Side-chain substitutions in a nanobody designed against a DUF1036 protein

A site built largely from β-strands poses a mixed chemical problem: backbone groups need hydrogen-bond partners, nonpolar side chains need cover, and nearby charges need water or a countercharge. The target here is a DUF1036 domain-containing protein from a Hyphomicrobiales bacterium. Binding was never measured; all structures and effects come from computational prediction.

Target sequence: MAVSTAVAMNITVSGARAELSVCNDSKSRIAVAVGYKEGEVWVTEGWWNLQPDTCEPILQPPLDERFYYLFARDWDTGGDWGGATPMCTQTKVFTIRGVKDCVSRGFIRSGYSEIDTGDAKSWTVRLSPKSGPDG

Starting nanobody: QVQLVESGGGLVQAGGSLRLSCAASGYTLSTPSTGWFRQAPGKEREGVAAMAPSESILLYADSVKGRFTISRDKGKNTVYLQMDSLKPEDTATYYCAARWSSRRAPRSYQWGQGTQVTVSS

Predicted complex (target, then binder):
């Protein structure tokens, strides 16, 4: 016969907090943008600025999706880390809802890399130095 | 139609090292993302490490970060998983998987047959 009670203790014994971290393994200053789903809408957000050899948590729990997107820009050499998924960025700090029609909305279309977390609870993305002149 | 063949699994004592290989053969129009998954008896398959087509974006589950290193043989279709400081909880069947991502596909991969890694205490 349980009587209603206060919110006493919400001890969650389920393992690690789901979080996505990014490490800058390069010798350059970099800026990171991420794509994630919020409800039914894809959102891109930037910029997290990372010094060489540092790591930052970028997305905090709860991470309810398996797939996320990442783009990074190298401030010192002008290169990028990215992939084949077009989404939006802009030059200043941003949060952009929707990933279509970036240019007509006054944004930049940038190629994001798709990150498959594989349903692990916590992940680190390492951005390593690009090898060679042809990248 | 790509075939993936894993090798390098085995029995090793805790603290030891193994290097897994994933050799790809067959036609491909573009470089895939390649990764490693593992499944222990009675557990769900989980991702371990992955490499984007560019090779400069590497992904590690926090449970293995600092101990495992994914890499690729230059000029070849072989991806490696160097596993150092192995623990009994790393015991699992390890699978190589490749995914081509030109569009959002129904989260399917081309899988290898798996290779067993057993870490004894």
């Amino acid at each position: 016969m349980a009587v209603s009670t206060a919110v006493a203790m919400n001890i969650t014994v389920s393992g690690a907090r789901a979080e996505l971290s990014v490490c800058n393994d390069s010798k350059s200053r970099i800026a990171v943008a991420v794509g994630y789903k919020e409800g039914e809408v894809w959102v891109t957000e930037g910029w997290w600025n990372l010094q060489p050899d540092t790591c930052e948590p970028i997305l905090q729990p709860p991470l309810d999706e398996r797939f996320y997107y990442l783009f990074a820009r190298d401030w010192d050499t002008g290169g990028d880390w990215g992939g084949a998924t077009p989404m939006c960025t802009q030059t200043k700090v941003f949060t952009i809802r929707g990933v279509k029609d970036c240019v007509s909305r006054g944004f930049i279309r940038s190629g994001y890399s798709e990150i498959d977390t594989g349903d692990a609870k916590s992940w680190t993305v390492r951005l390593s130095p690009k090898s060679g002149p042809d990248g | 139609q790509v075939q993936l063949v894993e090798s390098g699994g085995g029995l090793v004592q805790a603290g030891g090292s193994l290097r897994l290989s994933c050799a790809a053969s067959g036609y491909t129009l573009s470089t895939p993302s390649t990764g490693w998954f593992r499944q222990a008896p009675g557990k769900e398959r989980e991702g371990v490490a992955a490499m984007a087509p560019s090779e400069s974006i590497l992904l590690y589950a926090d449970s293995v970060k600092g101990r495992f290193t994914i890499s690729r043989d230059k000029g070849k279709n072989t991806v490696y998983l160097q596993m150092d400081s192995l623990k009994p909880e790393d015991t699992a069947t390890y699978y190589c998987a490749a995914r081509w991502s030109s569009r959002r596909a129904p989260r399917s991969y081309q899988w290898g047959q798996g290779t067993q890694v057993t870490v004894s205490s």

Numbering is sequential along each chain and follows no antibody scheme. Initially, the binder's CDR2 and adjoining framework run alongside target residues S122 to S128, while CDR3 meets target F67, E114 and D116. All substitutions are in the binder, and each variant is compared with its parent, the best design so far.

Variant 1. Owing to I57F in CDR2 and S101D in CDR3, the complex is predicted to weaken greatly. In the parent, I57 rests against target W81, G82 and L127, and S101 grazes target E114. The variant has no reliable pose. An oversized ring or repulsion between acids could be responsible, and the starting design is retained.

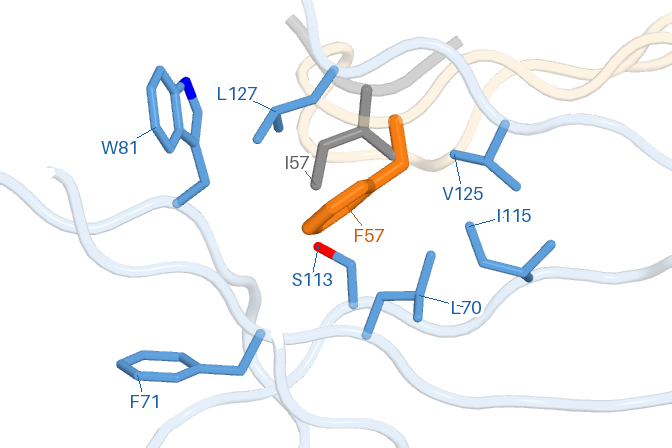
I57F near target L70, W81 and L127, with the old side chain gray, the new one orange and target residues blue. The close-ups each come from a single predicted structure, whose polar contacts are dashed; the text follows the consensus of the predictions, so the two can differ.

Variant 2. Carrying I57H and L58I in CDR2 and R99V in CDR3, the binder forms a far weaker predicted interaction than the parent. No placement is dependable. Histidine makes position 57 more polar, and valine cannot reproduce the salt bridge from R99 to target E114. L58 binds target R126 through its backbone, which isoleucine could in principle still do.

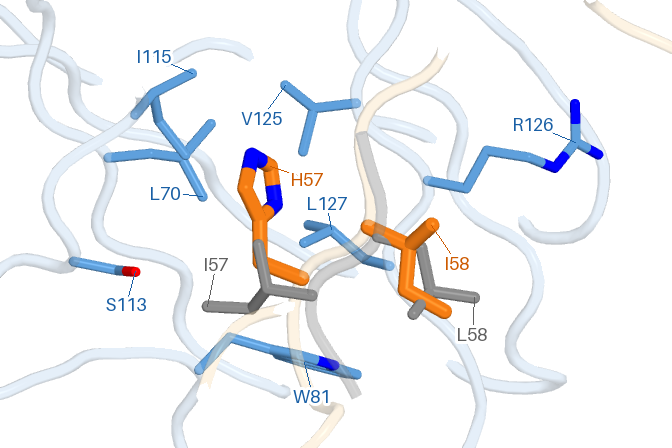
I57H and L58I laid onto the parent's pose, near target W81, R126 and L127.

Variant 3. With S101P and R104A in CDR3, predicted binding is about equivalent to the parent's. Proline gives up a marginal touch on target E114, and neither residue at 104 holds a persistent contact. Both original side chains appear dispensable, but the parent is unchanged.

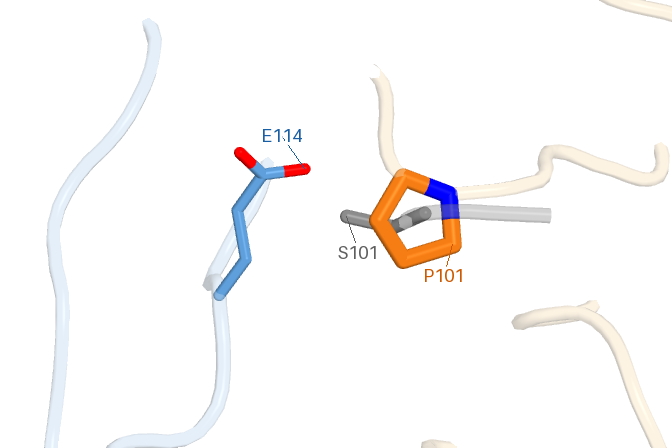
S101P beside target E114.

Variant 4. After S56T in CDR2 and Y109F in CDR3, the predicted affinity is much lower, and the pose is uncertain. The parent's S56 hydrogen-bonds to target S128 and lies against K130. Threonine retains a hydroxyl, whereas phenylalanine lacks the one through which Y109 bonds to target D116, making Y109F the likelier cause.

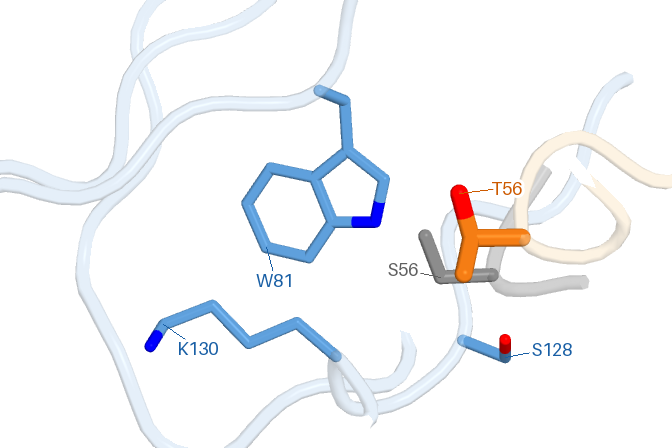
S56T near target W81, S128 and K130.

Variant 5. Owing to S56I and L58W, the modelled complex weakens sharply, with no trustworthy pose. The original residues pair their backbones with target S128 and R126, respectively. Bulkier nonpolar side chains may disturb that pairing, although the two effects cannot be separated.

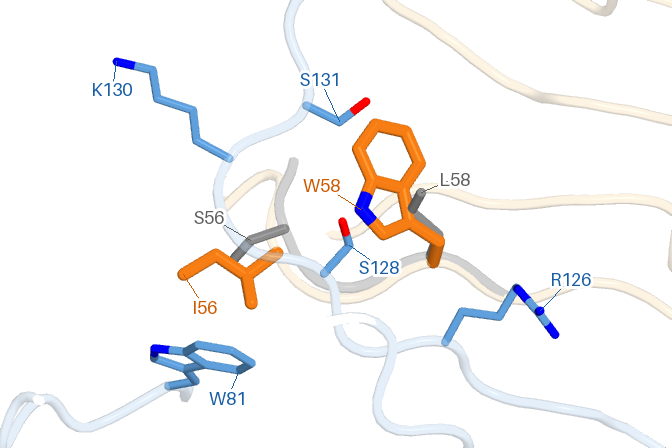
S56I and L58W near target W81, R126, S128 and K130.

Variant 6. Carrying R99K and R107T in CDR3, the binder is expected to interact far more weakly than the parent. It cannot be placed with confidence. Both arginines lie against target F67, and R99 pairs with target E114. Lysine keeps the charge but lacks the flat guanidinium group, while threonine lacks both charge and reach; either change may matter.

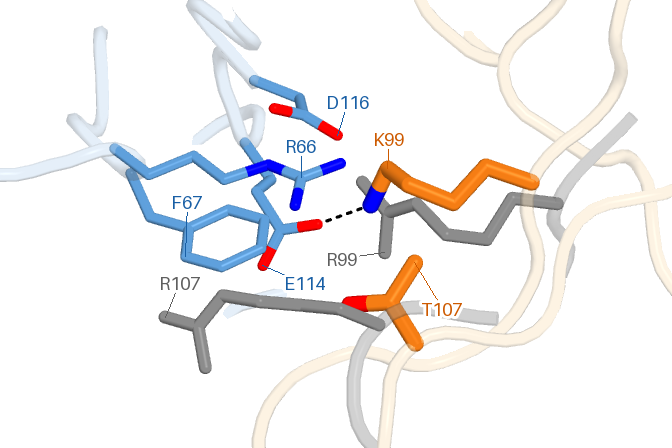
R99K and R107T near target R66, F67, E114 and D116.

Variant 7. For S56D, R104Y and Y109T versus the parent, predicted binding is much weaker. D56 keeps the backbone bond to target S128, touches W81 and forms a salt bridge with K130, while Y104 makes no lasting contact. T109 loses the bond to target D116 and only brushes R66. Hydrogen bonds from binder G47 to target G118 and binder D62 to target S122 also disappear. These losses plausibly outweigh the new ion pair.

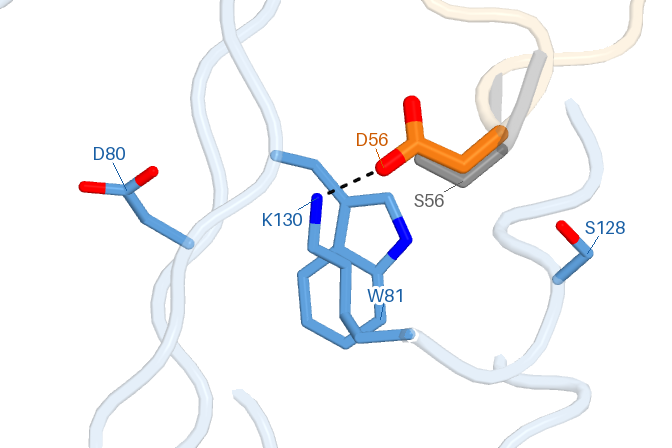
S56D near target D80, W81, S128 and K130.

Variant 8. After I57A and Y109F, the computed affinity is far lower, and no credible pose emerges. Alanine removes most of the side chain that meets target W81 and L127, and the hydroxyl that binds target D116 is again missing. Either loss could be sufficient.

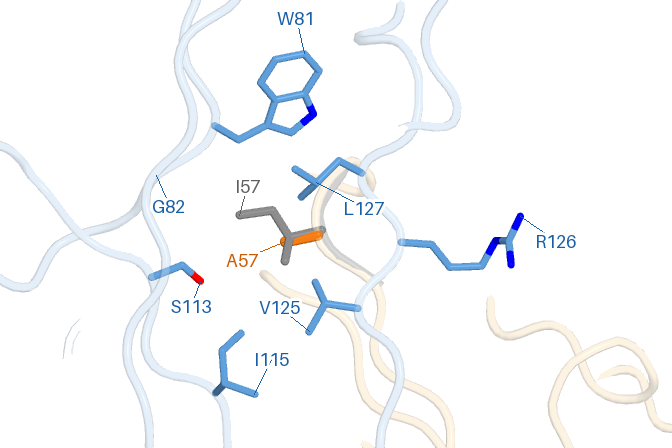
I57A laid onto the parent's pose, near target W81, G82 and L127.

Variant 9. With S56T and L58N, the complex is predicted to hold about as well as before, and the parent is kept. The backbone pairing with target S128 and R126 survives, as does the contact with K130. Position 58 therefore seems not to need leucine. The tolerance of T56 here also points to Y109F as the liability in variant 4.

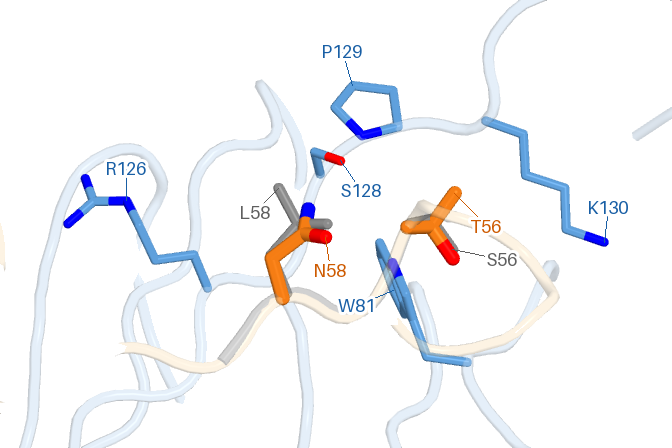
S56T and L58N near target W81, R126, S128 and K130.

Variant 10. Carrying A52N in CDR2 and R104P in CDR3, the binder forms a stronger predicted interaction and becomes the new parent. Position 52 trades a faint contact with target S113 for one with D134, and P104 has no stable partner. Binder S56 loses one hydrogen bond to target S128, and binder I57 loses contact with target G82. The contacts do not explain the gain, though proline may stiffen the loop.

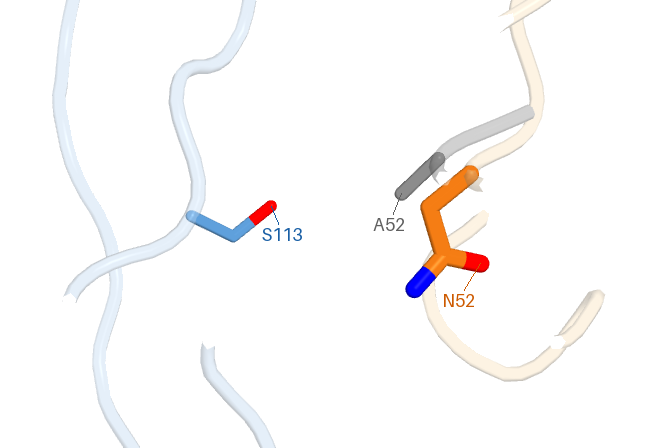
A52N beside target S113.

Variant 11. For S56I and Y109W against this parent, modelled binding is far weaker, with the pose unresolved. Isoleucine puts a nonpolar group beside target K130. Tryptophan is larger than tyrosine and probably cannot recreate its bond to target D116. Neither substitution is tested alone.

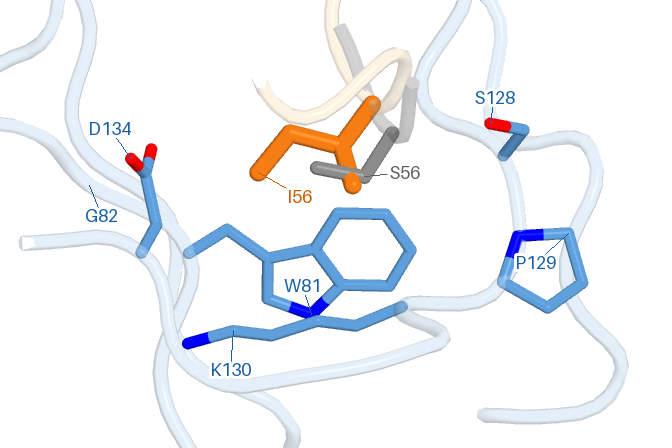
S56I near target W81, S128 and K130.

Variant 12. After L59R in CDR2 and R99N, the expected affinity is much lower. No convincing pose is found. L59 covers target I115, W123 and V125, a nonpolar surface likely to disfavor a charge. Asparagine is neutral and probably too short to replace R99, which in this parent binds both the carboxylate and the backbone of target E114.

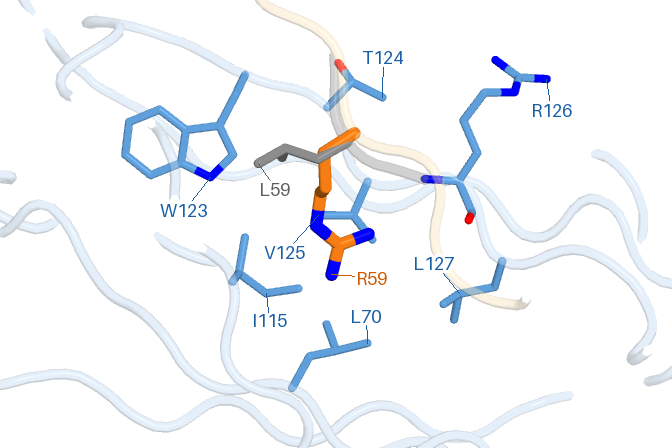
L59R laid onto the parent's pose, near target I115, W123 and V125.

Variant 13. Owing to S101D and S102G in CDR3, the complex is predicted to strengthen, and both are carried forward. Neither serine has a steady contact, whereas D101 lies against target E114 despite their like charges and G102 skims it. Binder R99 gains contact with target D116, while binder R107 loses a hydrogen bond to target Y69. Glycine may let the loop settle differently. That D101 is tolerated here shifts suspicion in variant 1 toward I57F, although the parents differ.

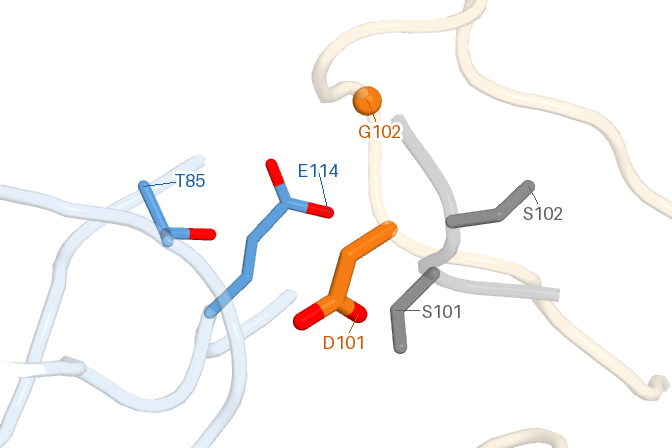
S101D and S102G near target T85 and E114.

Variant 14. Carrying N52D, L59R and D101Q, the binder is predicted to interact far more weakly than the parent. Position 52 remains marginal, and Q101 touches target E114 without the repulsion. R59 keeps the contacts with target I115, W123 and V125 and bonds to the E114 backbone, but binder R99 loses its own bond to that backbone. Binder F37 and I57 also part from target G118 and L70, respectively. A charge on the nonpolar patch is a plausible cause, consistent with variant 12.

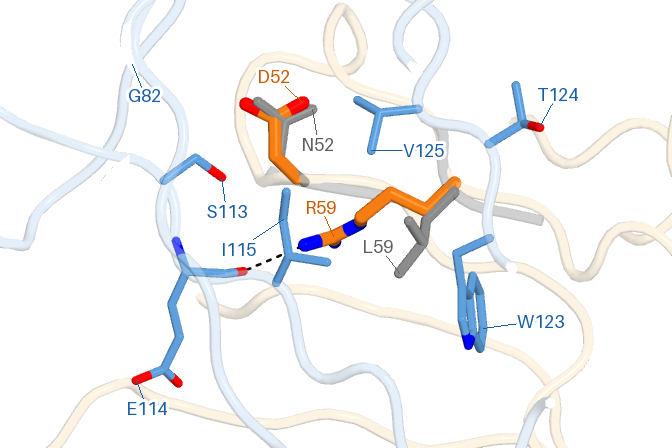
L59R and N52D near target S113, E114, I115, W123 and V125.

Variant 15. With S56D, L58T and D101N, predicted binding is stronger than the parent's, and all three are retained. D56 preserves the backbone bond to target S128 and adds packing on W81 and K130 and a salt bridge to K130, this time with binder Y109 in place. T58 maintains the pairing with target R126. N101 removes the like charge beside target E114, which it scarcely touches. Binder I57 loses contact with target L70. Better charge matching at both ends may explain the gain.

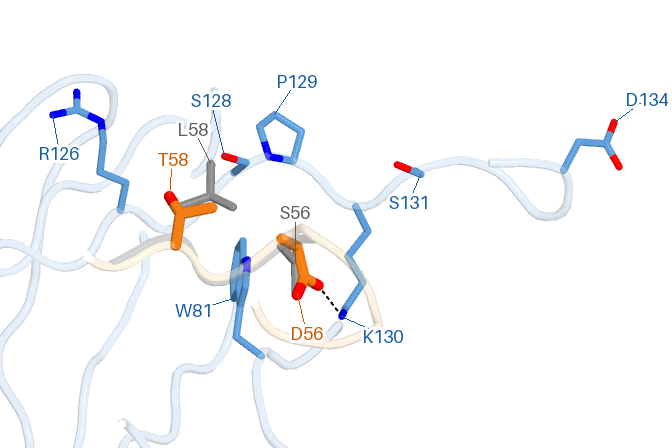
S56D and L58T near target W81, R126, S128 and K130.

Variant 15 is the best design overall, with a confidently modelled interface and far stronger predicted binding than the start. It carries A52N, S56D, L58T, S101N, S102G and R104P.

Final nanobody: QVQLVESGGGLVQAGGSLRLSCAASGYTLSTPSTGWFRQAPGKEREGVAAMNPSEDITLYADSVKGRFTISRDKGKNTVYLQMDSLKPEDTATYYCAARWNGRPAPRSYQWGQGTQVTVSS

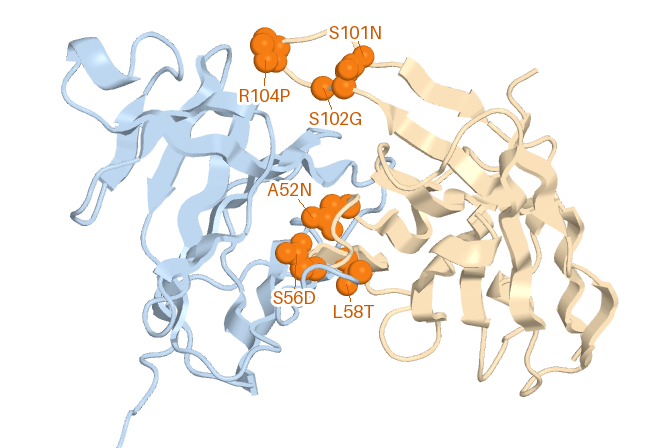
The final complex, with the target pale blue, the binder pale orange and side chains that differ from the start as orange spheres.

The predictions favor a binder that pairs its backbone at positions 56, 58, 60 and 62 with target S128, R126, T124 and S122. Framework D62 and K65 add polar contacts to this strand, and F37 and G47 meet target G118. Aliphatic side chains suit position 57, against target W81 and L127, and position 59, against target I115, W123 and V125. Position 58 accepts small polar residues, and an aspartate at 56 complements target K130.

In CDR3, the favored arrangement sets R99 against target E114 and D116, R107 against target F67, Y69 and E114, and the Y109 hydroxyl on target D116. Binder R103 also packs against target W42, Y69 and T85. Neutral N101, G102 and P104 accompany these contacts without making substantial ones themselves.

The predictions argue against replacing I57, R99 or Y109, placing arginine at 59, or putting isoleucine at 56. Every variant with such a change is computed to bind far more weakly, but each also carries other substitutions, so the individual preferences remain inferences.